The target is a bacterial ABM domain-containing protein.

Target sequence: MASSLFRTRESPWTRRGPHRGCSTLSWNPHDRSGYSRGGLRHVGRYEGVTMLAMWVKVRVKPQLRQRFLEAIEVDALGSERDEPGCLRFNVLQDERDENVYYFYEVYEDQAALEAHRTMPHYAVWRAAADTLDGPAEATRCKTVFPAGRAYWAKP

Starting nanobody, numbered sequentially along the chain: EVQLVESGGGLVQPGGSLRLSCAASGRISSDNYMGWYRQAPGKGRELVAGITNDGRPFGYADSVKGRFTISRDNAKNTLYLQMNSLRPEDTAVYYCAFLNIDRSGGTTRQYTYWGQGTLVTVSS

The predicted pose of the binder on its target:
């Protein structure tokens, strides 16, 4: 294990072991710039390079909120730091119901999502399932725009 | 910062038992998690079981429930896995994982450390 792994750095590329889960999706700006100006213009634009997103709604038990937040923070920070294939992990609170939270997770592809589920930070989140009031509700999505991996790359 | 030393792997017949150990040392925060993972040849890595700082097990793989027991000794910062009734499909490299979490100061700092792995072979 390299000693540099004990440091948090801002570049997603400095956390690499082998570049596993990095998308091999060929992104080609040419596909957008030259694509049809006839009646079908822009359709292929939205079918180009896409990422896998998970939209997750949870309800928490109010008395266990701090434990919930600590666990999901570990999962979110670990995912963005240690998983080259996890492009976003954002935790949002519903303004109209403080006990409802949403996770917005974006992965390069299915392999990246599967890798996420093997990580110790994910296991920490699983250990906090009893903080939830009812089951998590997850919706699997594809990104539509912005297109291209460059926008999705982490700072 | 955190060093992990695994031991206890080896060759064993089906139905046998092994006990794995993982000693952690270095800059260990009071807020941490430990776990055993395994990777069989040609397979992805999977969680075998995790354990919280205060010793609560979680996340046992379905295939090991009732046969494996995770535990830890916080005075020694050592993680254990008691593996009973071993089967050929338990053959894998077993890895210790340590997730160190420091919430002091204004920013959470966390790091995951992995051991080098110890081979368990279950074969007649």
């Amino acid at each position: 294990m390299a000693s540099s792994l004990f440091r948090t750095r801002e570049s997603p590329w400095t956390r690499r072991g082998p570049h596993r889960g990095c998308s091999t999706l060929s992104w080609n700006p040419h596909d957008r710039s030259g694509y049809s100006r006839g009646g079908l213009r822009h359709v292929g634009r939205y079918e180009g390079v896409t990422m896998l997103a998970m939209w997750v709604k949870v309800r928490v038990k109010p008395q266990l909120r701090q434990r919930f937040l600590e666990a999901i923070e570990v999962d979110a920070l670990g995912s963005e730091r240690d998983e080259p294939g996890c492009l976003r992990f954002n935790v949002l609170q519903d303004e109209r119901d403080e006990n409802v939270y949403y996770f917005y997770e974006v992965y390069e592809d299915q392999a990246a999502l599967e890798a996420h589920r093997t990580m110790p930070h994910y296991a920490v989140w699983r250990a906090a399932a009893d903080t939830l009031d009812g089951p998590a509700e997850a919706t699997r999505c594809k990104t539509v725009f912005p297109a291209g991996r460059a926008y999705w790359a982490k700072p | 910062e955190v060093q992990l030393v695994e031991s206890g792997g080896g060759l064993v017949q089906p139905g046998g038992s092994l006990r794995l150990s993982c000693a952690a040392s270095g800059r260990i925060s009071s807020d941490n998690y430990m776990g055993w993972y395994r990777q069989a040849p040609g397979k992805g890595r999977e969680l075998v079981a995790g354990i919280t700082n205060d010793g609560r097990p979680f996340g046992y793989a379905d295939s090991v429930k009732g046969r494996f027991t995770i535990s830890r000794d916080n005075a020694k910062n050592t993680l254990y896995l008691q593996m009973n009734s071993l089967r050929p499909e338990d053959t894998a490299v077993y890895y210790c994982a340590f997730l160190n979490i420091d919430r002091s100061g204004g920013t959470t700092r966390q790091y995951t450390y992995w051991g080098q792995g110890t081979l368990v072979t279950v074969s007649s």

All structures and outcomes here were computed rather than measured, so every statement about binding is a prediction from a modeled interface.

## Design 1: positions 108 and 110

The binder received p.Thr108Tyr and p.Gln110Tyr in CDR3. Thr108 had hydrogen-bonded to target Glu73 and rested against Leu77, while Gln110 had hydrogen-bonded to the target's Val74 backbone and, through its own backbone, to Arg81.

The pair was predicted to be strongly deleterious, and the starting nanobody remained the template. No reliable pose emerged. The bulky rings may have fitted poorly where smaller polar groups had met the target helix.

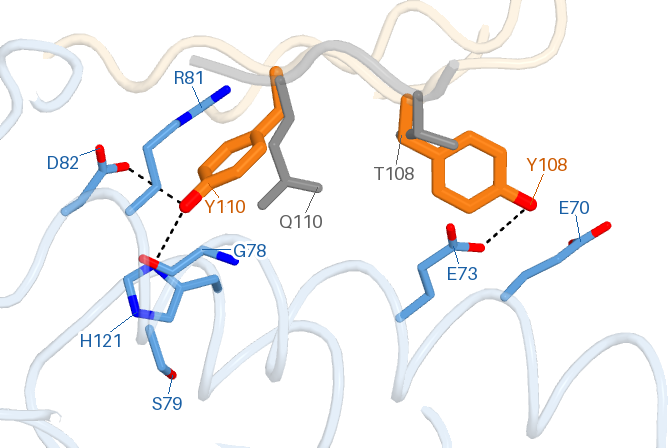
Binder p.Thr108Tyr and p.Gln110Tyr near target Glu73, Arg81 and Asp82, with old side chains gray, new ones orange and target residues blue. Only one of the repeated predictions is pictured each time, with dashes for its possible hydrogen bonds; some don't hold up in repeat predictions, and the text doesn't count them.

## Design 2: positions 103 and 113

This design combined p.Arg103Tyr and p.Tyr113Arg in CDR3. Binder Arg103 had formed a salt bridge with target Glu73 and a hydrogen bond to the Glu70 backbone. Tyr113 had no persistent target contact.

Predicted affinity decreased sharply, and the model could not settle on a placement. Removing a positive charge from beside the glutamates was a plausible cause, though the second substitution may have contributed.

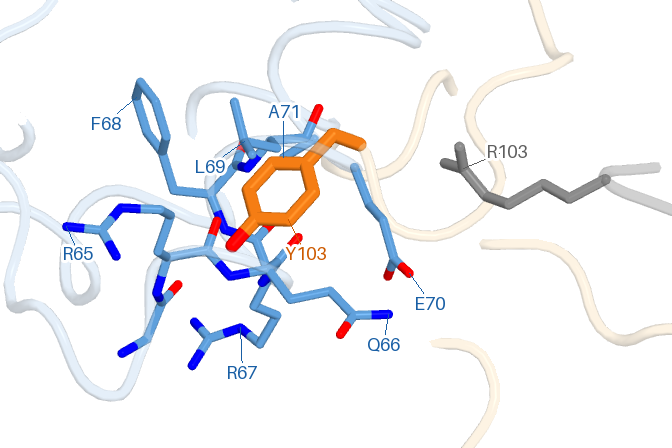
Binder p.Arg103Tyr overlaid on the template's pose, near target Arg67 and Glu70.

## Design 3: positions 101 and 111

Next came p.Ile101Val and p.Tyr111Lys, also in CDR3. Binder Ile101 had leaned on target Val74, and Tyr111 had lain against target Arg81 and hydrogen-bonded to it.

The design ranked better and became the template. Val101 only grazed Val74, and Lys111 held no lasting contact. These losses did not explain the gain, but they suggested that the old contacts were dispensable.

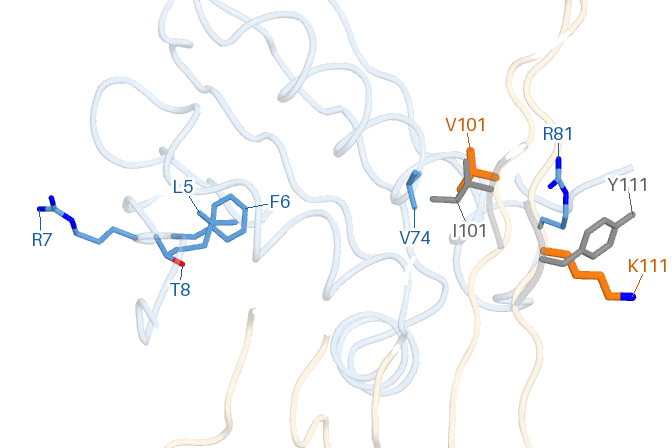
Binder p.Ile101Val and p.Tyr111Lys with target Val74 and Arg81.

## Design 4: positions 33 and 57

The substitutions were p.Tyr33Gln in CDR1 and p.Pro57Leu in CDR2. Binder Tyr33 had rested on target Val124, whereas Pro57 had no regular partner on the target.

The result was computed to be highly unfavorable, with no dependable pose. Glutamine may have covered the valine less well than a ring, and losing proline may have loosened CDR2.

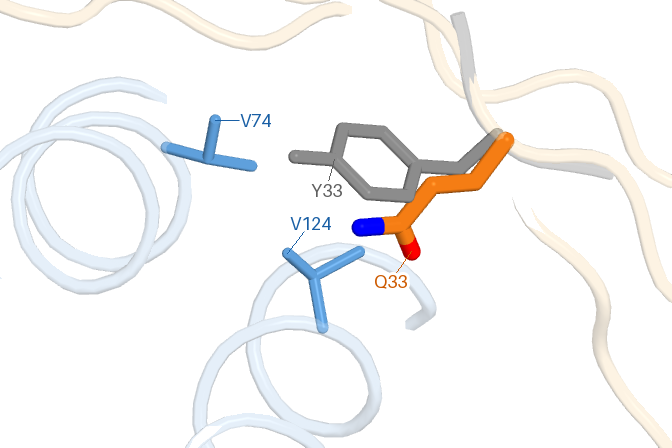
Binder p.Tyr33Gln overlaid on the template's pose, beside target Val74 and Val124.

## Design 5: positions 99 and 110

Here p.Leu99Glu accompanied p.Gln110Tyr. Binder Leu99 had sat against target Val74, Pro120 and His121, and Gln110 had engaged target Val74, Leu77 and Arg81.

The change was predicted to be neutral, so the template stayed. The nanobody, however, docked differently. Glu99 formed a salt bridge with target Arg126 and a hydrogen bond with Tyr122, while Tyr110 lay against target Met54 and Ala138 and made a backbone hydrogen bond with Ala136. The new contacts apparently offset the old, which said little for either residue's fit in the original pose.

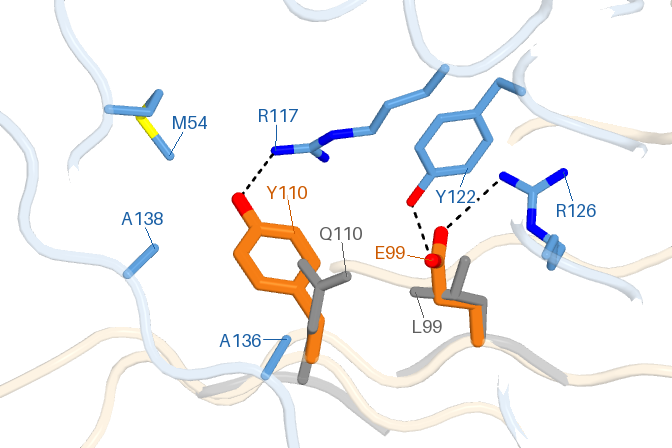
Binder p.Leu99Glu and p.Gln110Tyr, with the old binder overlaid on the new pose, near target Met54, Tyr122, Arg126 and Ala138.

## Design 6: positions 58 and 99

This design paired p.Phe58Leu in CDR2 with p.Leu99Ala. Binder Phe58 had covered target Ala123 and Ala127, and Leu99 had touched target Val74, Pro120 and His121.

It ranked far worse and yielded no trustworthy complex. Both side chains shrank, probably leaving too little nonpolar surface to hold the original arrangement.

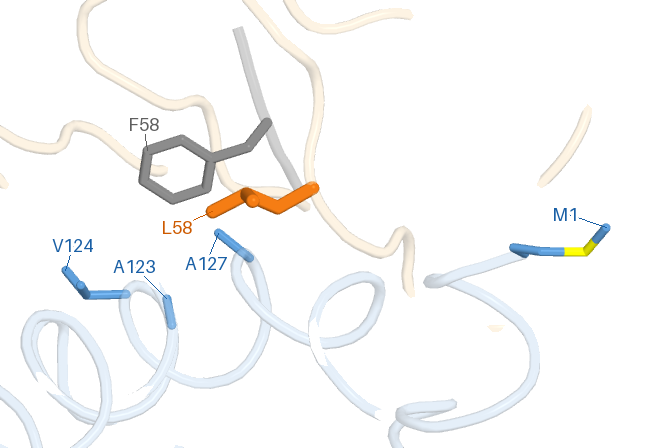
Binder p.Phe58Leu near target Ala123, Val124 and Ala127.

## Design 7: positions 58 and 103

The binder took p.Phe58Pro and p.Arg103Lys. Phe58 had lain over the target's Ala123 and Ala127, and Arg103 had gripped its Glu70 and Glu73.

Predicted affinity decreased. The pose shifted: Pro58 lost steady contact, Lys103 merely brushed the glutamates, and binder Tyr33 picked up target Pro120 and Ala123. Lysine kept the charge but lacked arginine's broad hydrogen-bonding head, which may have mattered alongside the missing ring.

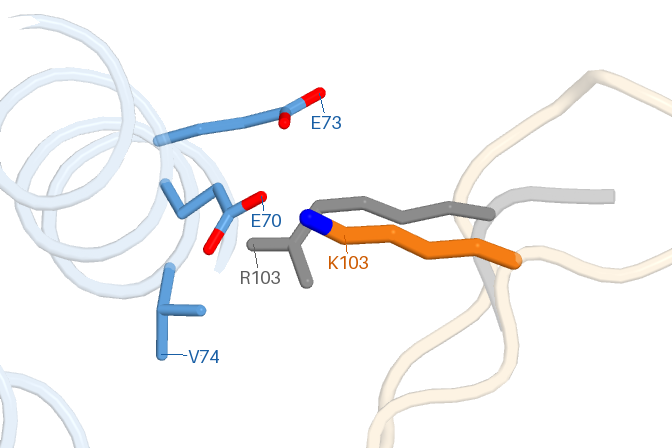
Binder p.Arg103Lys with target Glu70, Glu73 and Val74.

## Design 8: positions 103 and 108

The substitutions p.Arg103His and p.Thr108Ile altered residues that shared a partner. Binder Arg103 had formed a salt bridge with target Glu73, and Thr108 a hydrogen bond.

Together they were predicted to be strongly deleterious. His103 made no sustained contact. Ile108 still lay against target Glu73 and Leu77 and gained a backbone hydrogen bond to Arg81, but had no hydroxyl to offer. Depriving Glu73 of these polar partners was the likely cost.

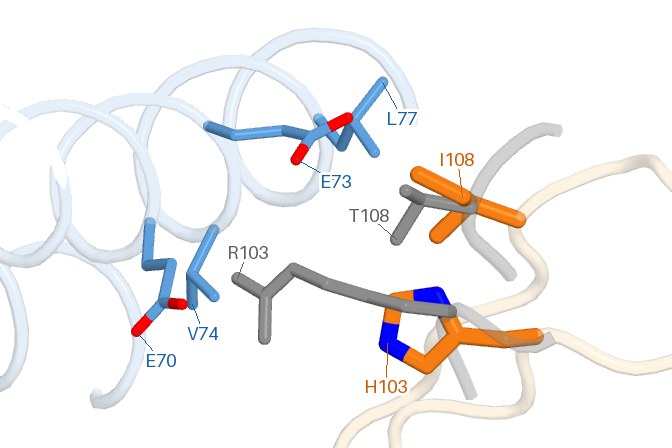
Binder p.Arg103His and p.Thr108Ile with target Glu70, Glu73 and Leu77.

## Design 9: positions 97 and 99

At the base of CDR3 came p.Ala97Arg and p.Leu99Phe. Binder Ala97 had scarcely reached target Pro120, while Leu99 had met target Val74, Pro120 and His121.

The design ranked much worse, and its placement was uncertain. A long charged chain and a rigid ring may have crowded the surface around Pro120.

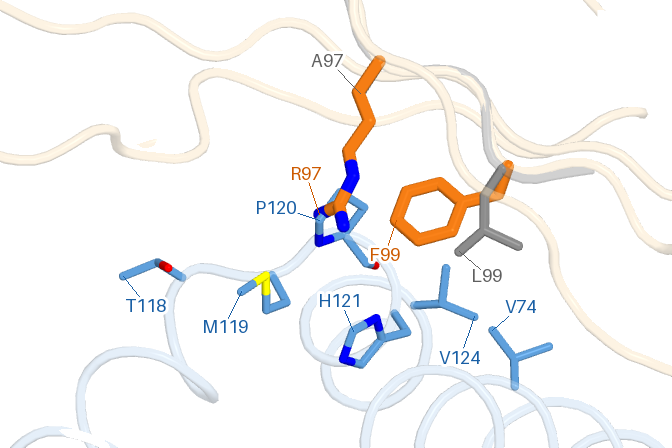
Binder p.Ala97Arg and p.Leu99Phe overlaid on the template's pose, near target Val74, Pro120 and His121.

## Design 10: positions 57 and 108

This design joined p.Pro57Leu to p.Thr108Gln. Binder Pro57 had made no steady target contact, and Thr108 had touched target Glu73 and Leu77, hydrogen-bonding to the former.

The combination was computed to be very unfavorable, leaving no credible pose. Glutamine could have been too long to reproduce threonine's bond, but p.Pro57Leu had also appeared in design 4 and might have been responsible.

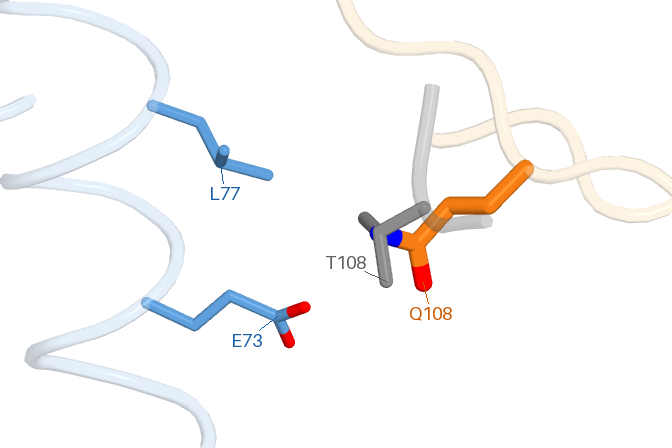
Binder p.Thr108Gln overlaid on the template's pose, beside target Glu73 and Leu77.

## Design 11: positions 99 and 103

Here the binder carried p.Leu99Ser and p.Arg103Lys. Leu99 had contacted target Val74, Pro120 and His121, and Arg103 had bonded to target Glu70 and Glu73.

Predicted affinity decreased steeply, and no convincing complex formed. Serine offered little nonpolar surface, and lysine may again have been a poor stand-in for arginine.

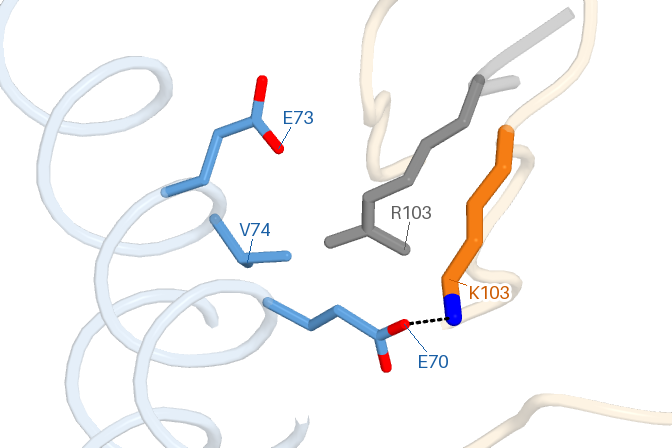
Binder p.Arg103Lys near target Glu70, Glu73 and Val74.

## Design 12: positions 99 and 109

The substitutions were p.Leu99Ile and p.Arg109Tyr. Binder Leu99 had nestled against target Val74, Pro120 and His121, while Arg109 had only skimmed target Arg81.

The pair was predicted to be beneficial and was carried into the template. Ile99 kept leucine's partners, and Tyr109 stayed at the fringe of Arg81. Binder Tyr33 gained target Val74, and binder Thr112 traded its packing on target Pro120 for a hydrogen bond to Asp82. Isoleucine's branching may have improved the fit, or removing a positive charge near Arg81 may have helped.

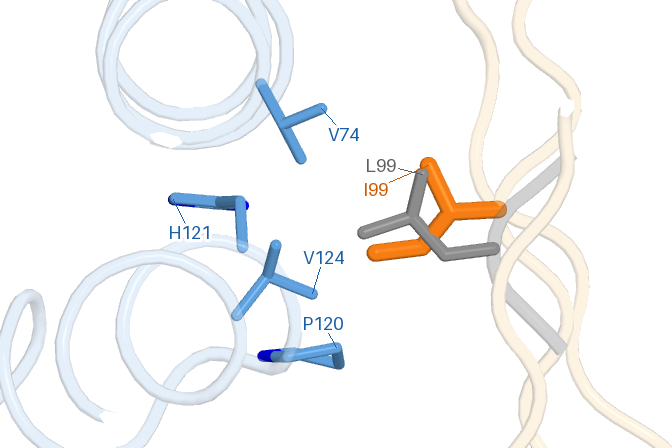
Binder p.Leu99Ile with target Val74, Pro120, His121 and Val124.

## Design 13: positions 53 and 97

This design combined p.Asn53Ser in CDR2 with p.Ala97Ile. Binder Asn53 had no stable target contact, and Ala97 had been at the edge of target Pro120.

Predicted affinity increased, making this the new template. Ser53 remained without a partner, but Ile97 packed against Pro120. Binder framework Tyr37 gained hydrogen bonds to the backbone of target Thr118 and Met119, while Thr112 lost its bond to Asp82. Filling space beside the proline was the likelier explanation, though it was not tested alone.

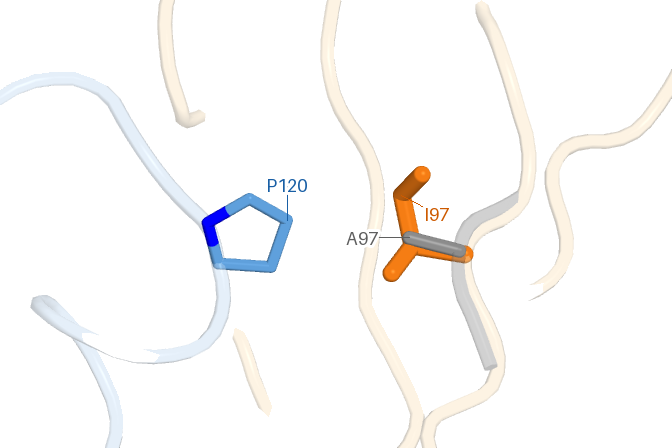
Binder p.Ala97Ile beside target Pro120.

## Design 14: positions 33 and 112

Next were p.Tyr33Trp and p.Thr112Asn. Binder Tyr33 had spanned target Val74 and Val124, and Thr112 had lightly touched target Asp82 and Pro120.

The design ranked far worse. Trp33 still met both valines, and Asn112 hydrogen-bonded to target Arg81 and Asp82. The contacts offered no explanation, and added hydrogen bonds were evidently no guarantee of a better prediction.

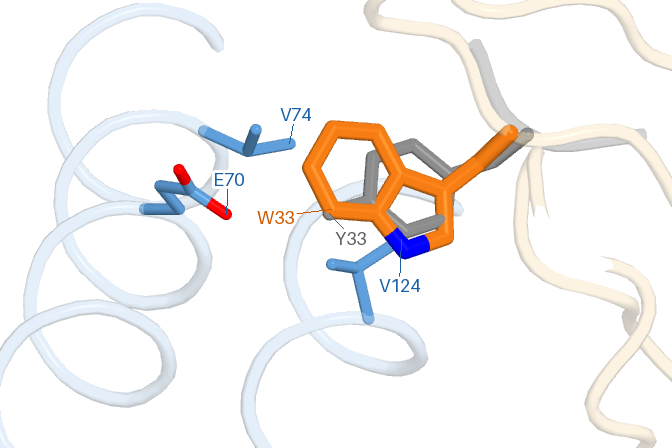
Binder p.Tyr33Trp with target Glu70, Val74 and Val124.

## Design 15: positions 33 and 108

The binder received p.Tyr33Arg and p.Thr108Asn. Tyr33 had covered target Val74 and Val124, and Thr108 had engaged target Glu73 and Leu77.

This was computed to be highly unfavorable, and the docking was unresolved. A charged group probably suited the valines poorly, while asparagine lacked threonine's compact pairing of hydroxyl and methyl groups.

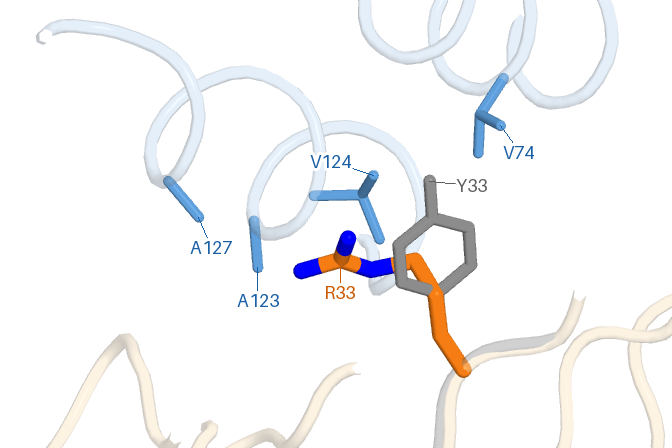
Binder p.Tyr33Arg overlaid on the template's pose, near target Val74, Val124 and Ala127.

## Design 16: positions 33 and 103

Here p.Tyr33Asn came with p.Arg103Val. Binder Tyr33 had rested on target Val74 and Val124, and Arg103 had held target Glu70 and Glu73.

A large decrease in affinity was predicted, with no secure pose. A polar residue now stood where the target was nonpolar, and a nonpolar one where it was acidic, so either mismatch could have been enough.

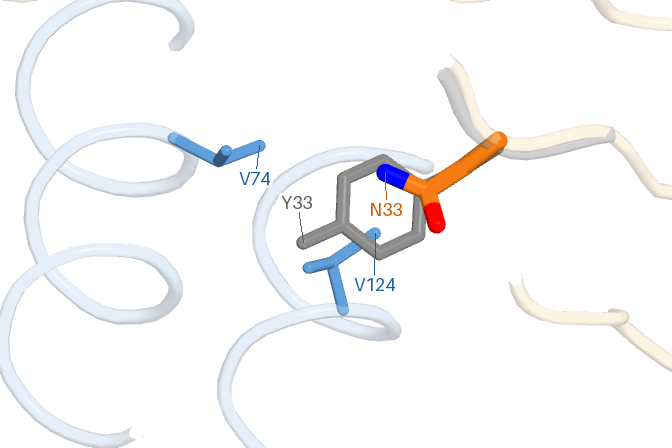
Binder p.Tyr33Asn overlaid on the template's pose, beside target Val74 and Val124.

## Design 17: positions 99 and 103

This design paired p.Ile99Leu with p.Arg103Leu. Binder Ile99 had touched target Val74 and Pro120, and Arg103 had supplied the salt bridge to target Glu73.

The substitutions were predicted to be severely deleterious, and no reliable placement was found. Since Leu99 had supported a pose in earlier templates, suspicion fell mainly on the loss of arginine.

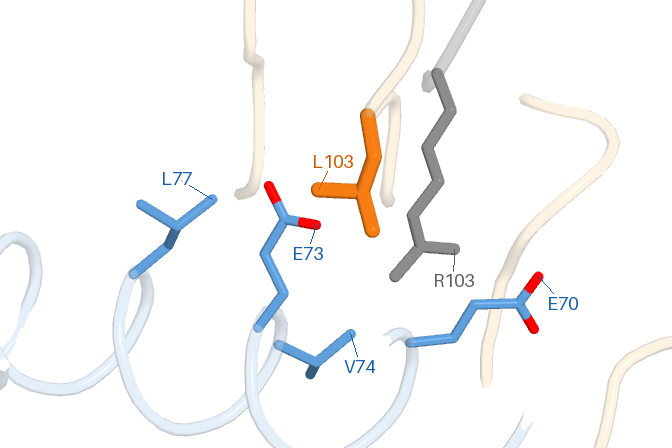
Binder p.Arg103Leu near target Glu70, Glu73 and Leu77.

## Design 18: positions 97 and 99

The substitutions p.Ile97Ala and p.Ile99Leu restored the starting residues at these positions. Both binder isoleucines had pressed on target Pro120, and Ile99 also on Val74.

The design ranked far worse. Ala97 hardly reached Pro120, though Leu99 touched target Val74, Pro120 and His121, and binder Thr112 regained Pro120. Binder Tyr33 lost target Val74, and Tyr37 lost its bond to target Thr118. Because Ser53 and Tyr109 were still present, the isoleucines appeared to matter as a pair, although their separate shares remained unknown.

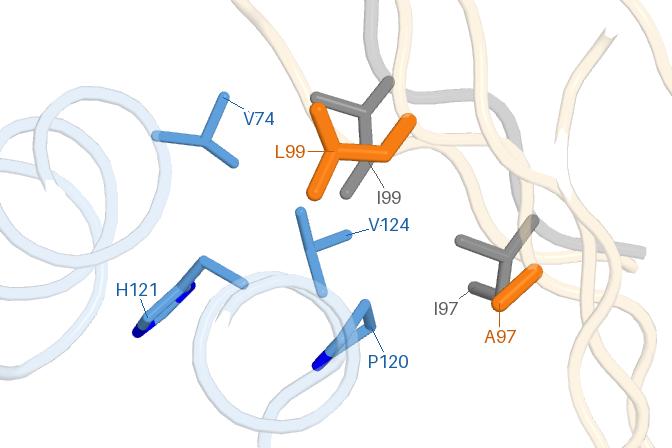
Binder p.Ile97Ala and p.Ile99Leu with target Val74, Pro120, His121 and Val124.

## What the target asked of a binder

Design 13 was the best overall, ranking far better than the start with a confidently modeled interface. It carried p.Asn53Ser, p.Ala97Ile, p.Leu99Ile, p.Ile101Val, p.Arg109Tyr and p.Tyr111Lys.

Final sequence: EVQLVESGGGLVQPGGSLRLSCAASGRISSDNYMGWYRQAPGKGRELVAGITSDGRPFGYADSVKGRFTISRDNAKNTLYLQMNSLRPEDTAVYYCIFINVDRSGGTTYQKTYWGQGTLVTVSS

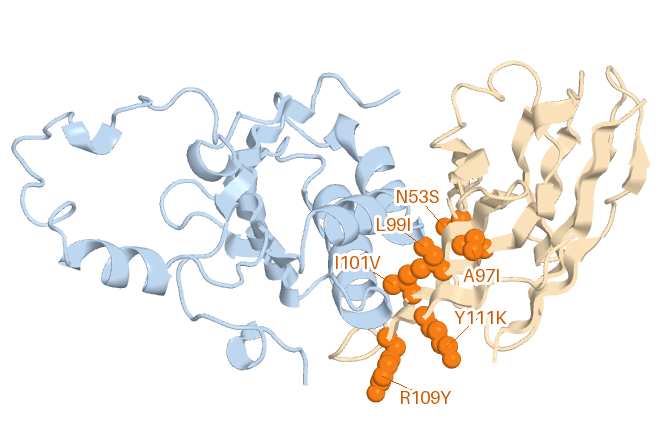
The final complex, with the target pale blue, the binder pale orange and side chains that differ from the start as orange spheres.

The predictions favored a close nonpolar fit around target Val74, Pro120 and Val124. Branched aliphatic side chains, isoleucine at binder positions 97 and 99, suited this patch. Binder Tyr33 covered the valines, and Phe58 lay over target Ala123, Val124 and Ala127. Framework Tyr37 and Trp114 also met Pro120, with Tyr37 bonding to the neighboring target backbone.

Along the target's acidic helix, the predictions favored binder Arg103 for Glu70 and Glu73, the small hydroxyl-bearing Thr108 for Glu73 and Leu77, and Gln110 for hydrogen bonding to the Val74 backbone.

They argued against replacing binder Tyr33, Phe58, Arg103 or Thr108, even with similar residues, and against small or aromatic side chains at 99 or arginine at 97. Every design that did so ranked worse, although each carried a second substitution, so no single replacement could take all the blame.